The surface covered by this antibody Fv consisted of two helical stretches and their adjoining loops on the FDX-ACB domain of the phenylalanine--tRNA ligase beta subunit from Leptospira biflexa serovar Patoc. All structures and binding effects described here were computed, not measured.

Target sequence: SHFPQGQLDLSLIMNESDPTESFANLVKTLRIPELESVFVQTIFQGESVGEGKKSVTYRFILMSYDKTFTQDRFKELSDRLVETAKSNGYSLR

Starting design: VH: QVQLVQSGAEVKKPGASVKVSCKAFGYTFTDSDIHWVRQAPGQGLEWVGWIYAIDGDTNYAQKFQGRVTMTRDTSISTAYMELSRLRSDDTAVYYCARRGEGTLYFDIWGQGTMVTVSS VL: DIQMTQSPSSVSASVGDRVTIACRASESILRVLNWYQQRPGKAPQLLIYAANKLQSGVPSRFSGSGSGTDFTLTINSLQPEDFATYYCQQLFSPPFTFGGGTKLEIK

A model of the two together, with the target as the first chain:
């Protein structure tokens, strides 16, 4: 059985040549129990992002099989993903 | 007092199996992975695999695939590593180590279990 | 598999010296690089995670740096308790490999 699905998007600025899968793989290694999947939603390049840069939006699908997400837990997970990105040299958009 | 306490030293003959236990104290066991790392005498550290405490999911280094089985009993907060078809080069200290939910490091290590495989 | 190469394999130093240990990954691991200290006969202990963040209780004379493939551990003003073996480890992608170790000995 399933509980309500949560969703979070995170946009990271990185070098155009940086592999998009690096951050996705890193997130999978965190072993967040609620994380069902992570994937690239969109990639954007343009003047607003900067020369030689790209903005990559990752979508996180969060599920709990035994209870409904609390707002505190959702914020905790979101903060952890943001911190993981910053700690690894990514800028958030 | 967060700690991991491992079972005592074992002496085995080639071809036998060994099962090492790792009991967790002072934290919610199901919020973690337990990783197993071994160290042959005078050698470096070698990752064996992990078990995710909440659902029992495992990942083994290819070298041990087919010979290692990791299990856990959440009712007593204990993880186990069983290594079968032992050979002399399996002689090592076997450590369990905790990786907390959402972290990317091993912050707590067990004291180690010496497994000696000799004729 | 990501190979982790540590250098030097051993170093002799005196109390008060500054020592730098290098660790190189065979491909980018971002900043997912940990350093562990292992004293003779003891389990490893976490010193540094995320390349440059000190674990709670670790003296400030330890520091780490690096990103991508090249990382260093620096110990300023060595103390007697620092003579141990040091290991780097990537936790970016399984198998979670360790460097070969650097034994720090009293000169």
């Amino acid at each position: 059985s399933h509980f309500p699905q949560g969703q979070l998007d995170l946009s990271l600025i990185m070098n155009e040549s940086d592999p998009t899968e690096s951050f996705a793989n890193l997130v999978k290694t965190l072993r967040i129990p609620e994380l069902e999947s992570v994937f690239v939603q969109t990639i954007f390049q343009g003047e607003s992002v900067g020369e030689g840069k790209k903005s990559v939006t990752y979508r996180f699908i969060l599920m709990s099989y035994d209870k409904t997400f609390t707002q505190d837990r959702f914020k905790e997970l979101s903060d952890r993903l943001v911190e993981t990105a910053k700690s690894n040299g990514y800028s958030l958009r | 007092q967060v700690q991991l306490v491992q079972s005592g030293a074992e002496v085995k003959k080639p071809g036998a199996s060994v099962k090492v236990s790792c009991k967790a104290f002072g934290y919610t066991f199901t919020d973690s992975d337990i990783h197993w790392v071994r160290q042959a005498p005078g050698q470096g550290l070698e990752w064996v695999g992990w078990i995710y405490a909440i659902d029992g999911d495992t990942n083994y280094a290819q070298k041990f695939q087919g010979r290692v089985t990791m299990t856990r009993d959440t009712s007593i907060s204990t993880a186990y590593m069983e290594l079968s078809r032992l050979r002399s080069d399996d002689t090592a200290v076997y450590y369990c180590a905790r990786r907390g939910e959402g972290t990317l490091y091993f912050d707590i290590w067990g004291q180690g279990t010496m497994v000696t495989v000799s004729s | 598999d990501i190979q982790m190469t540590q250098s030097p394999s051993s170093v002799s130093a005196s109390v008060g010296d500054r020592v730098t240990i290098a660790c190189r990954a065979s491909e980018s691991i971002l900043r997912v690089l940990n350093w562990y200290q292992q004293r003779p006969g003891k389990a490893p202990q976490l010193l540094i995670y995320a390349a440059n963040k000190l674990q709670s209780g670790v003296p400030s004379r330890f520091s780490g740096s690096g990103s991508g493939t090249d990382f260093t551990l620096t110990i300023n003003s060595l103390q007697p308790e620092d003579f141990a073996t040091y290991y780097c480890q990537q936790l970016f992608s399984p198998p979670f490999t360790f460097g070969g170790g650097t034994k720090l000995e009293i000169k």

Numbering ran sequentially along each chain, with binder residues marked VH or VL. At the start, target L26, T29 and L30 lay against VH L104, while target R31 met VH W50, Y52 and D57. On the other helix, target R80 paired with VH E101, and target S87 and N88 faced VL.

The first mutant, VL V32A, was predicted to favor binding. The CDR-L1 valine had rested on target L26, whereas alanine only grazed target L26 and N88, and VH R99 lost its hydrogen bond to the target L30 backbone. These contacts did not explain the gain, though a smaller side chain may have eased a crowded fit. The mutant became the current lead.

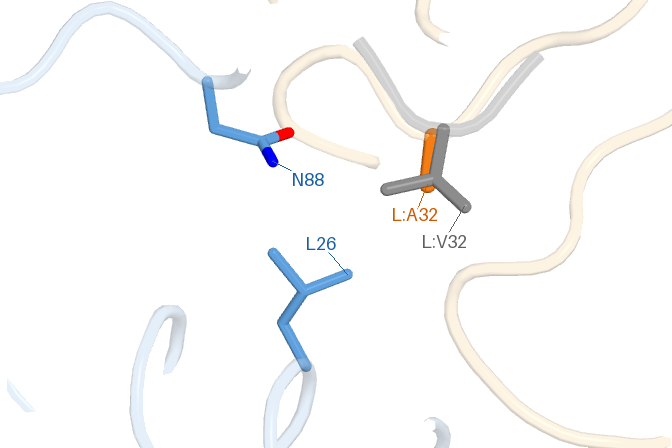
VL V32A beside target L26 and N88, with the old side chain gray, the new one orange and target residues blue. These views use one predicted model apiece and draw its polar contacts as dashes; the discussion ignores those that don't recur across predictions.

VL K53R, placed in the current lead, seemed unfavorable to modelled binding. Either CDR-L2 side chain formed a salt bridge with target E83, and arginine also leaned on target S87. Elsewhere, VH E101 left target P33 and traded one acidic neighbor, target E34, for another, target E76. That shift may have carried the cost, and lysine stayed.

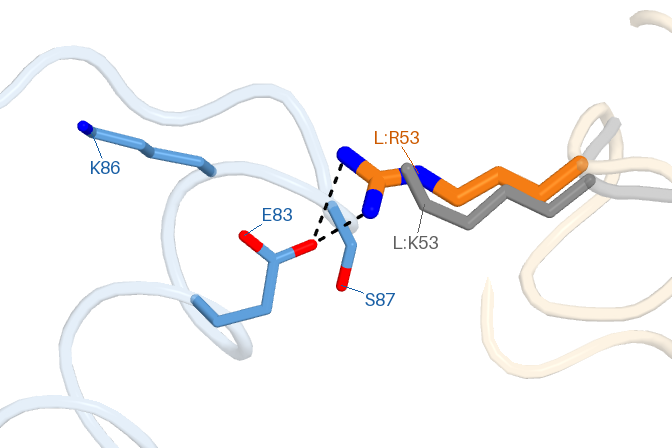
VL K53R with target E83, K86 and S87.

With VH W50D, G100L and T103F present, the binder's hold was predicted to tighten. In CDR-H2, aspartate replaced tryptophan's packing against target R31 with a salt bridge, and VH D33 also paired with that arginine. In CDR-H3, threonine had only brushed target L30, but phenylalanine lay against target R80; VH position 100 made no lasting contact either way. Carboxylates and aromatic rings both suit arginine, though no single mutation could be credited here. All three entered the current lead.

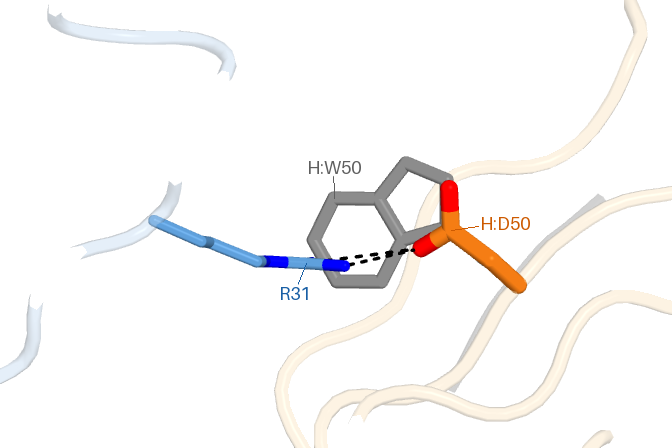
VH W50D with target R31.

For the mutant combining VH E101G, VH F103Q and VL K53Y, the computed verdict was strongly destabilizing for binding. Glycine gave up packing on target P33 and a salt bridge to target R73, making a backbone hydrogen bond to target R80 instead. Glutamine lost the ring's contact with target R80, and tyrosine lost the bridge to target E83. VH L104 also withdrew from target L26 and T29, suggesting a wider disturbance of CDR-H3. None was kept.

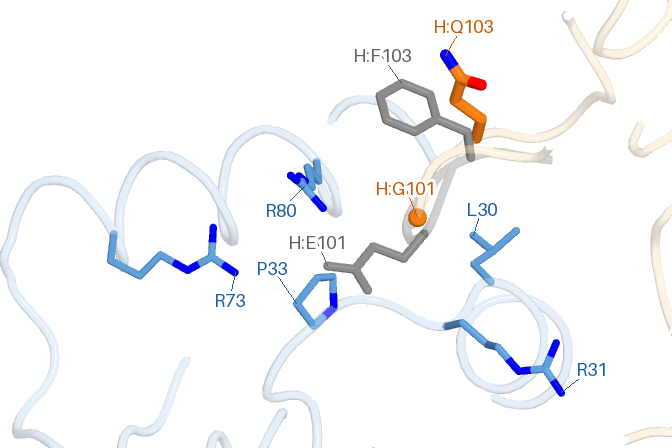
VH E101G and F103Q with target L30, R31, P33, R73 and R80.

VL P94N left the predicted hold neither tighter nor looser. The CDR-L3 proline had only skimmed target T29, and asparagine found no steady partner. VH E101 lost its bridge to target R73 without evident cost, hinting that this pairing mattered little. The current lead stood.

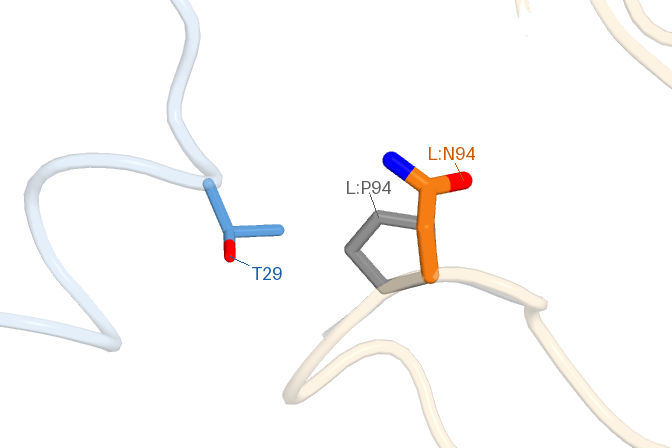
VL P94N with target T29.

The joint effect of VL R31F, L91T and F92H was computed to be highly unfavorable. VL R31 had engaged target S87 and N88, VL L91 had grazed target L26 and T29, and VL F92 had covered target S22 and L26. The mutant could not be placed reliably on the target, so its contacts offered no explanation, and it was dropped.

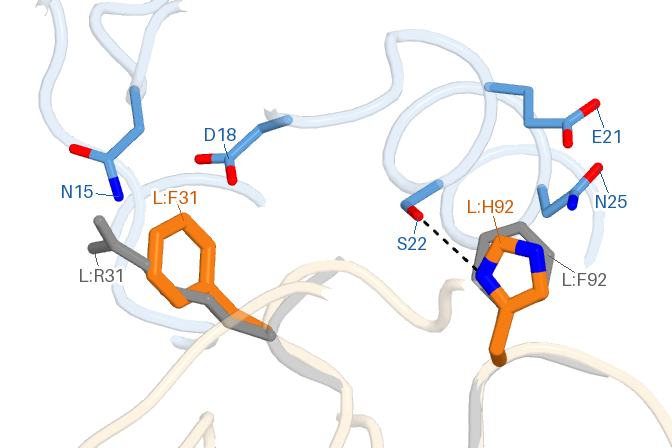
VL F92H and R31F near target N15, D18, E21, S22 and N25, with the old binder laid onto the new pose.

VH I54M, VH L104T and VL F92R, introduced together, appeared very damaging to predicted binding. Methionine shifted a CDR-H2 contact from target Y65 to P33. Threonine and arginine made only glancing contact where leucine and phenylalanine had packed around target L26, and VH E101 and F103 lost their contacts too. Polar groups probably suited this largely nonpolar patch poorly, although the mutations were not separated. The current lead was unchanged.

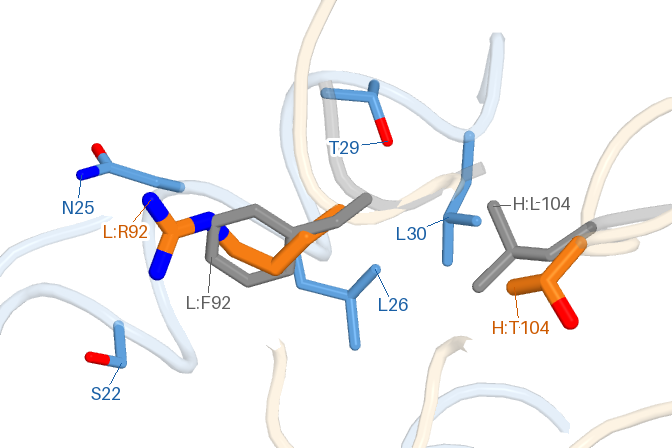
VL F92R and VH L104T with target S22, N25, L26, T29 and L30.

With VL F92A alone, the hold was expected to loosen slightly. The ring's packing against target S22 and L26 vanished, while the backbone hydrogen bond to target T29 survived. The ring therefore seemed helpful but not essential, and phenylalanine was retained.

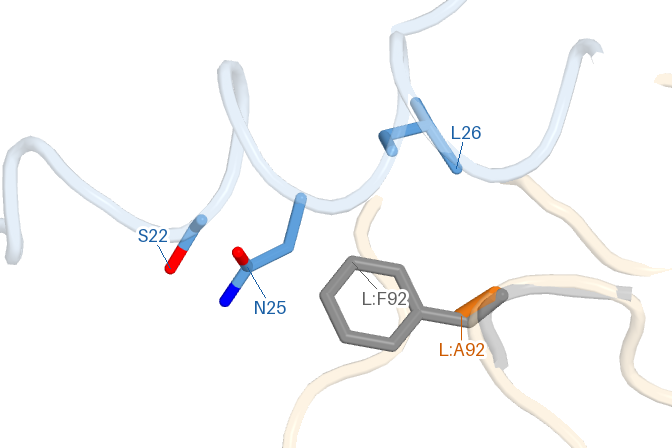
VL F92A with target S22, N25 and L26.

The computed verdict on VH E101I was slightly stabilizing for binding. Glutamate had touched target P33 and bridged to target R73, whereas isoleucine settled against target R31. Nonpolar contact along that arginine may have been worth a little more than a salt bridge competing with water. This mutant became the current lead.

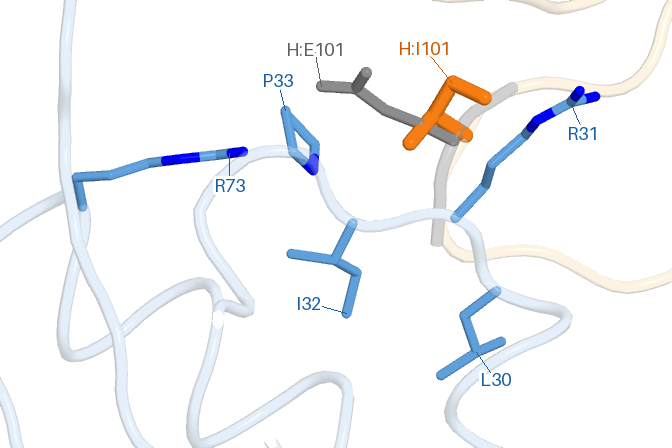
VH E101I with target L30, R31, I32, P33 and R73.

VH D57Y, VH N59Y and VL R31S together made the modelled hold looser. VH Y57 lost aspartate's salt bridge and backbone hydrogen bond to target R31, and VH Y59 found no stable contact. Serine preserved the CDR-L1 contacts with target N88, so the missing acid was the likeliest cause, though it was not tested alone. The mutant was set aside.

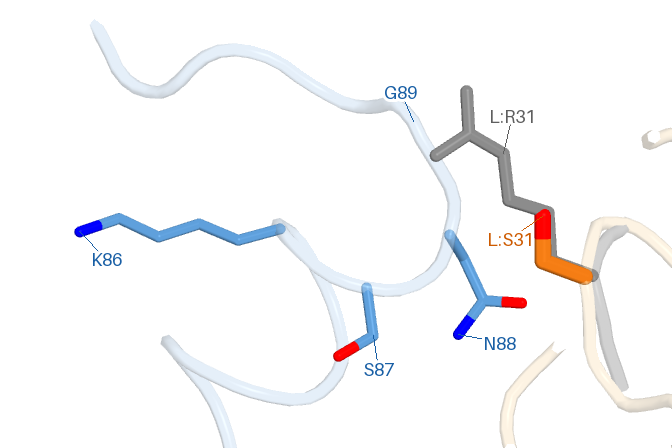
VL R31S with target K86, S87, N88 and G89.

VH R99L, VH F103T and VL R31Q had a strongly unfavorable predicted effect. Leucine removed a positive charge near target R31, but also the hydrogen bond to the target T29 backbone, and threonine lost the packing on target R80. Glutamine kept its contacts with target N88 and reached the target G89 backbone. New hydrogen bonds there and elsewhere apparently did not compensate, and nothing was carried forward.

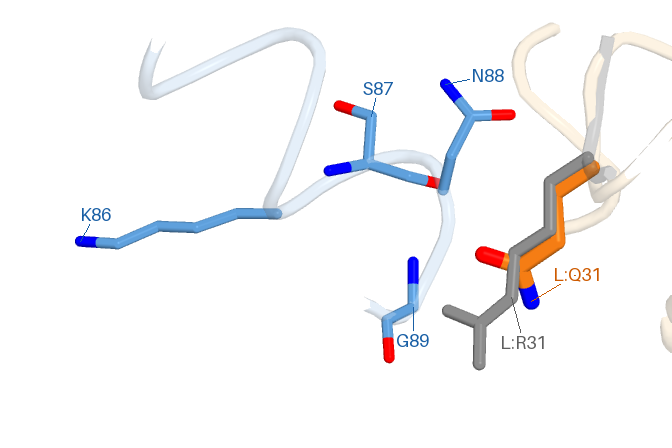
VL R31Q with target K86, S87, N88 and G89.

On its own in the current lead, VH F103T seemed unfavorable to computed binding. Threonine merely brushed target L30 where phenylalanine had lain on target R80, and backbone hydrogen bonds gained by VH I101 and VL A32 did not offset the loss. This isolated the value of the ring, which stayed. The milder penalty suggested that the preceding mutant's other mutations had added harm.

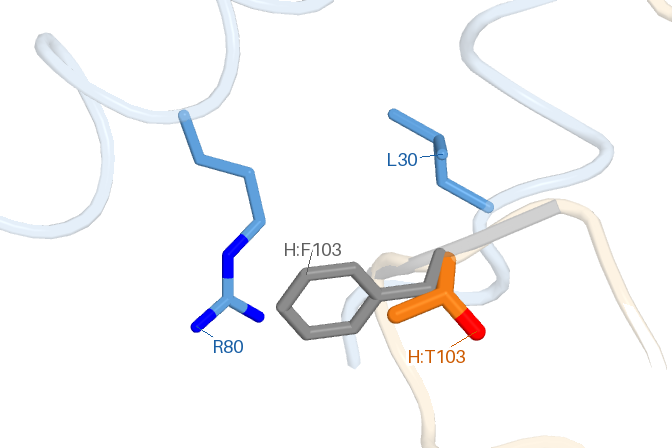
VH F103T with target L30 and R80.

Once VH R99Q, VH G102Y and VL S93D were present, the hold was predicted to loosen greatly. VH R99 had bonded to the target T29 backbone, the VH G102 backbone had bonded to target L30 and R80, and VL S93 had scarcely reached target T29. Tyrosine may have been too bulky for such a close approach, but no trustworthy pose emerged to check this. The mutant was discarded.

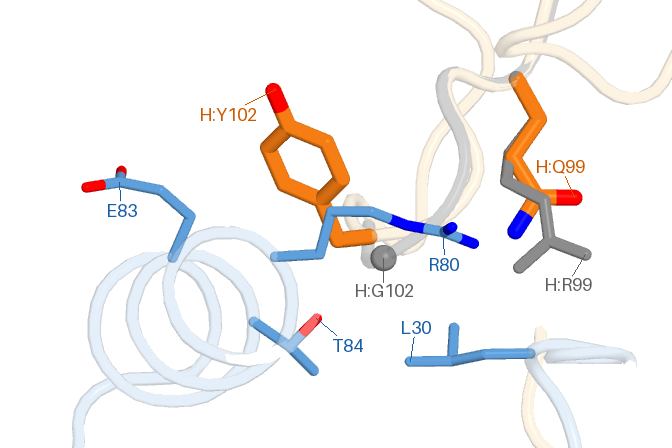
VH G102Y and R99Q near target L30, R80, E83 and T84, with the old binder superimposed on the new pose.

For VH I101E, VH F103T and VL F92H, the modelled verdict was severely destabilizing for binding. The replaced side chains had packed, respectively, on target R31, target R80 and the helix around target L26. The new arrangement was too uncertain to interpret, though separate packing losses plausibly added up. The current lead remained.

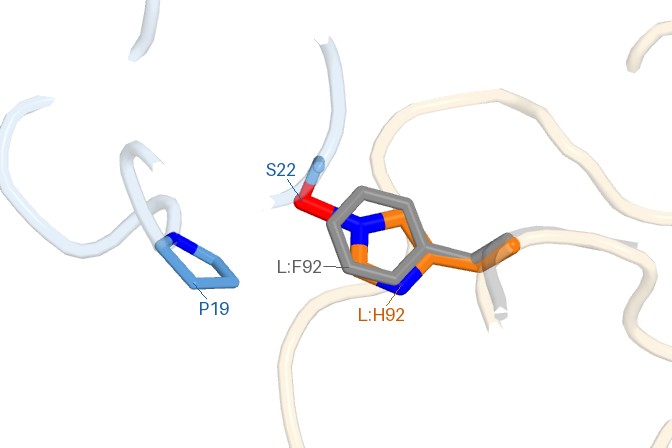
VL F92H near target P19 and S22, with the old binder overlaid on the new pose.

VH T58D left the expected hold about the same. Both side chains at this CDR-H2 position only grazed target R31, although VL F92 lost touch with target N25. An extra acid apparently offered nothing without forming a salt bridge, and it was not adopted.

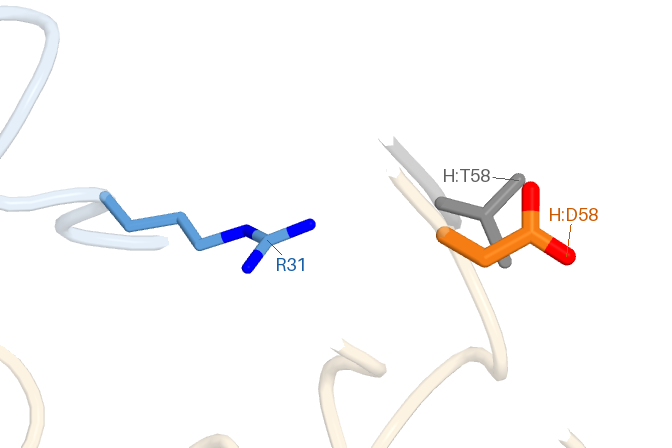
VH T58D with target R31.

Restoring starting residues through VH D50W, VH I101E and VL A32V was predicted to be highly unfavorable. Tryptophan hardly touched target R31, which aspartate had bridged, glutamate turned from target R31 to P33, and valine again pressed on target L26. VH F103 lost target R80 and VH L104 lost target L26, suggesting that their packing depended on the surrounding residues. The reversions were rejected.

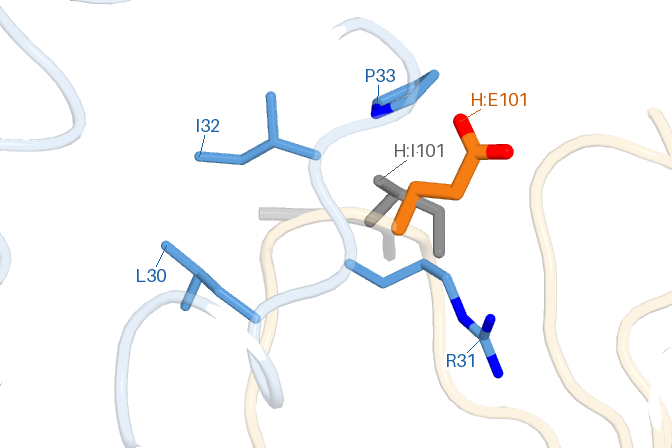
VH I101E with target L30, R31, I32 and P33.

The best design overall carried VH W50D, G100L, E101I and T103F with VL V32A. It was predicted to bind far better than the starting design, and its interface was modelled with confidence.

Final design: VH: QVQLVQSGAEVKKPGASVKVSCKAFGYTFTDSDIHWVRQAPGQGLEWVGDIYAIDGDTNYAQKFQGRVTMTRDTSISTAYMELSRLRSDDTAVYYCARRLIGFLYFDIWGQGTMVTVSS VL: DIQMTQSPSSVSASVGDRVTIACRASESILRALNWYQQRPGKAPQLLIYAANKLQSGVPSRFSGSGSGTDFTLTINSLQPEDFATYYCQQLFSPPFTFGGGTKLEIK

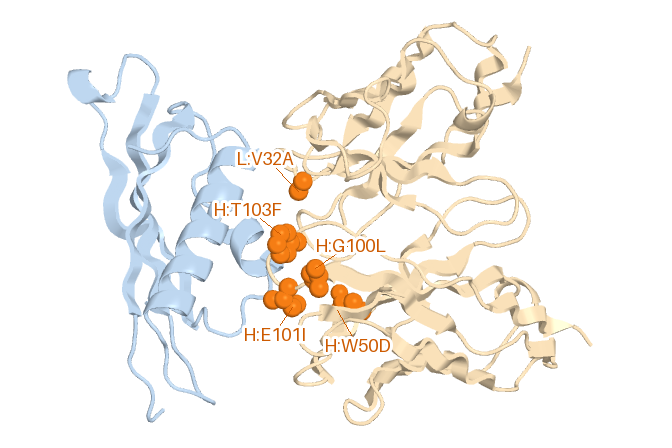
The final complex, with the target pale blue, the binder pale orange and side chains that differ from the start as orange spheres.

Taken together, the predictions favored a binder that surrounded target R31 with acids at VH 33, 50 and 57 and with packing from VH Y52 and I101. They favored an aromatic ring at VH 103 against target R80, and nonpolar cover around target L26 and T29 from VH L104 and VL L30, F92 and F96. VH R99 and G102 supplied hydrogen bonds to the target backbone, although neither was mutated alone. Small alanine was preferred to valine at VL 32, and lysine to arginine at VL 53, while VH 58 and VL 94 tolerated the mutations tried. The predictions argued against removing the ring at VH 103 and, from combined mutants only, against replacing the acids around target R31 with aromatics, adding bulk at VH 102, or putting polar side chains on the patch around target L26.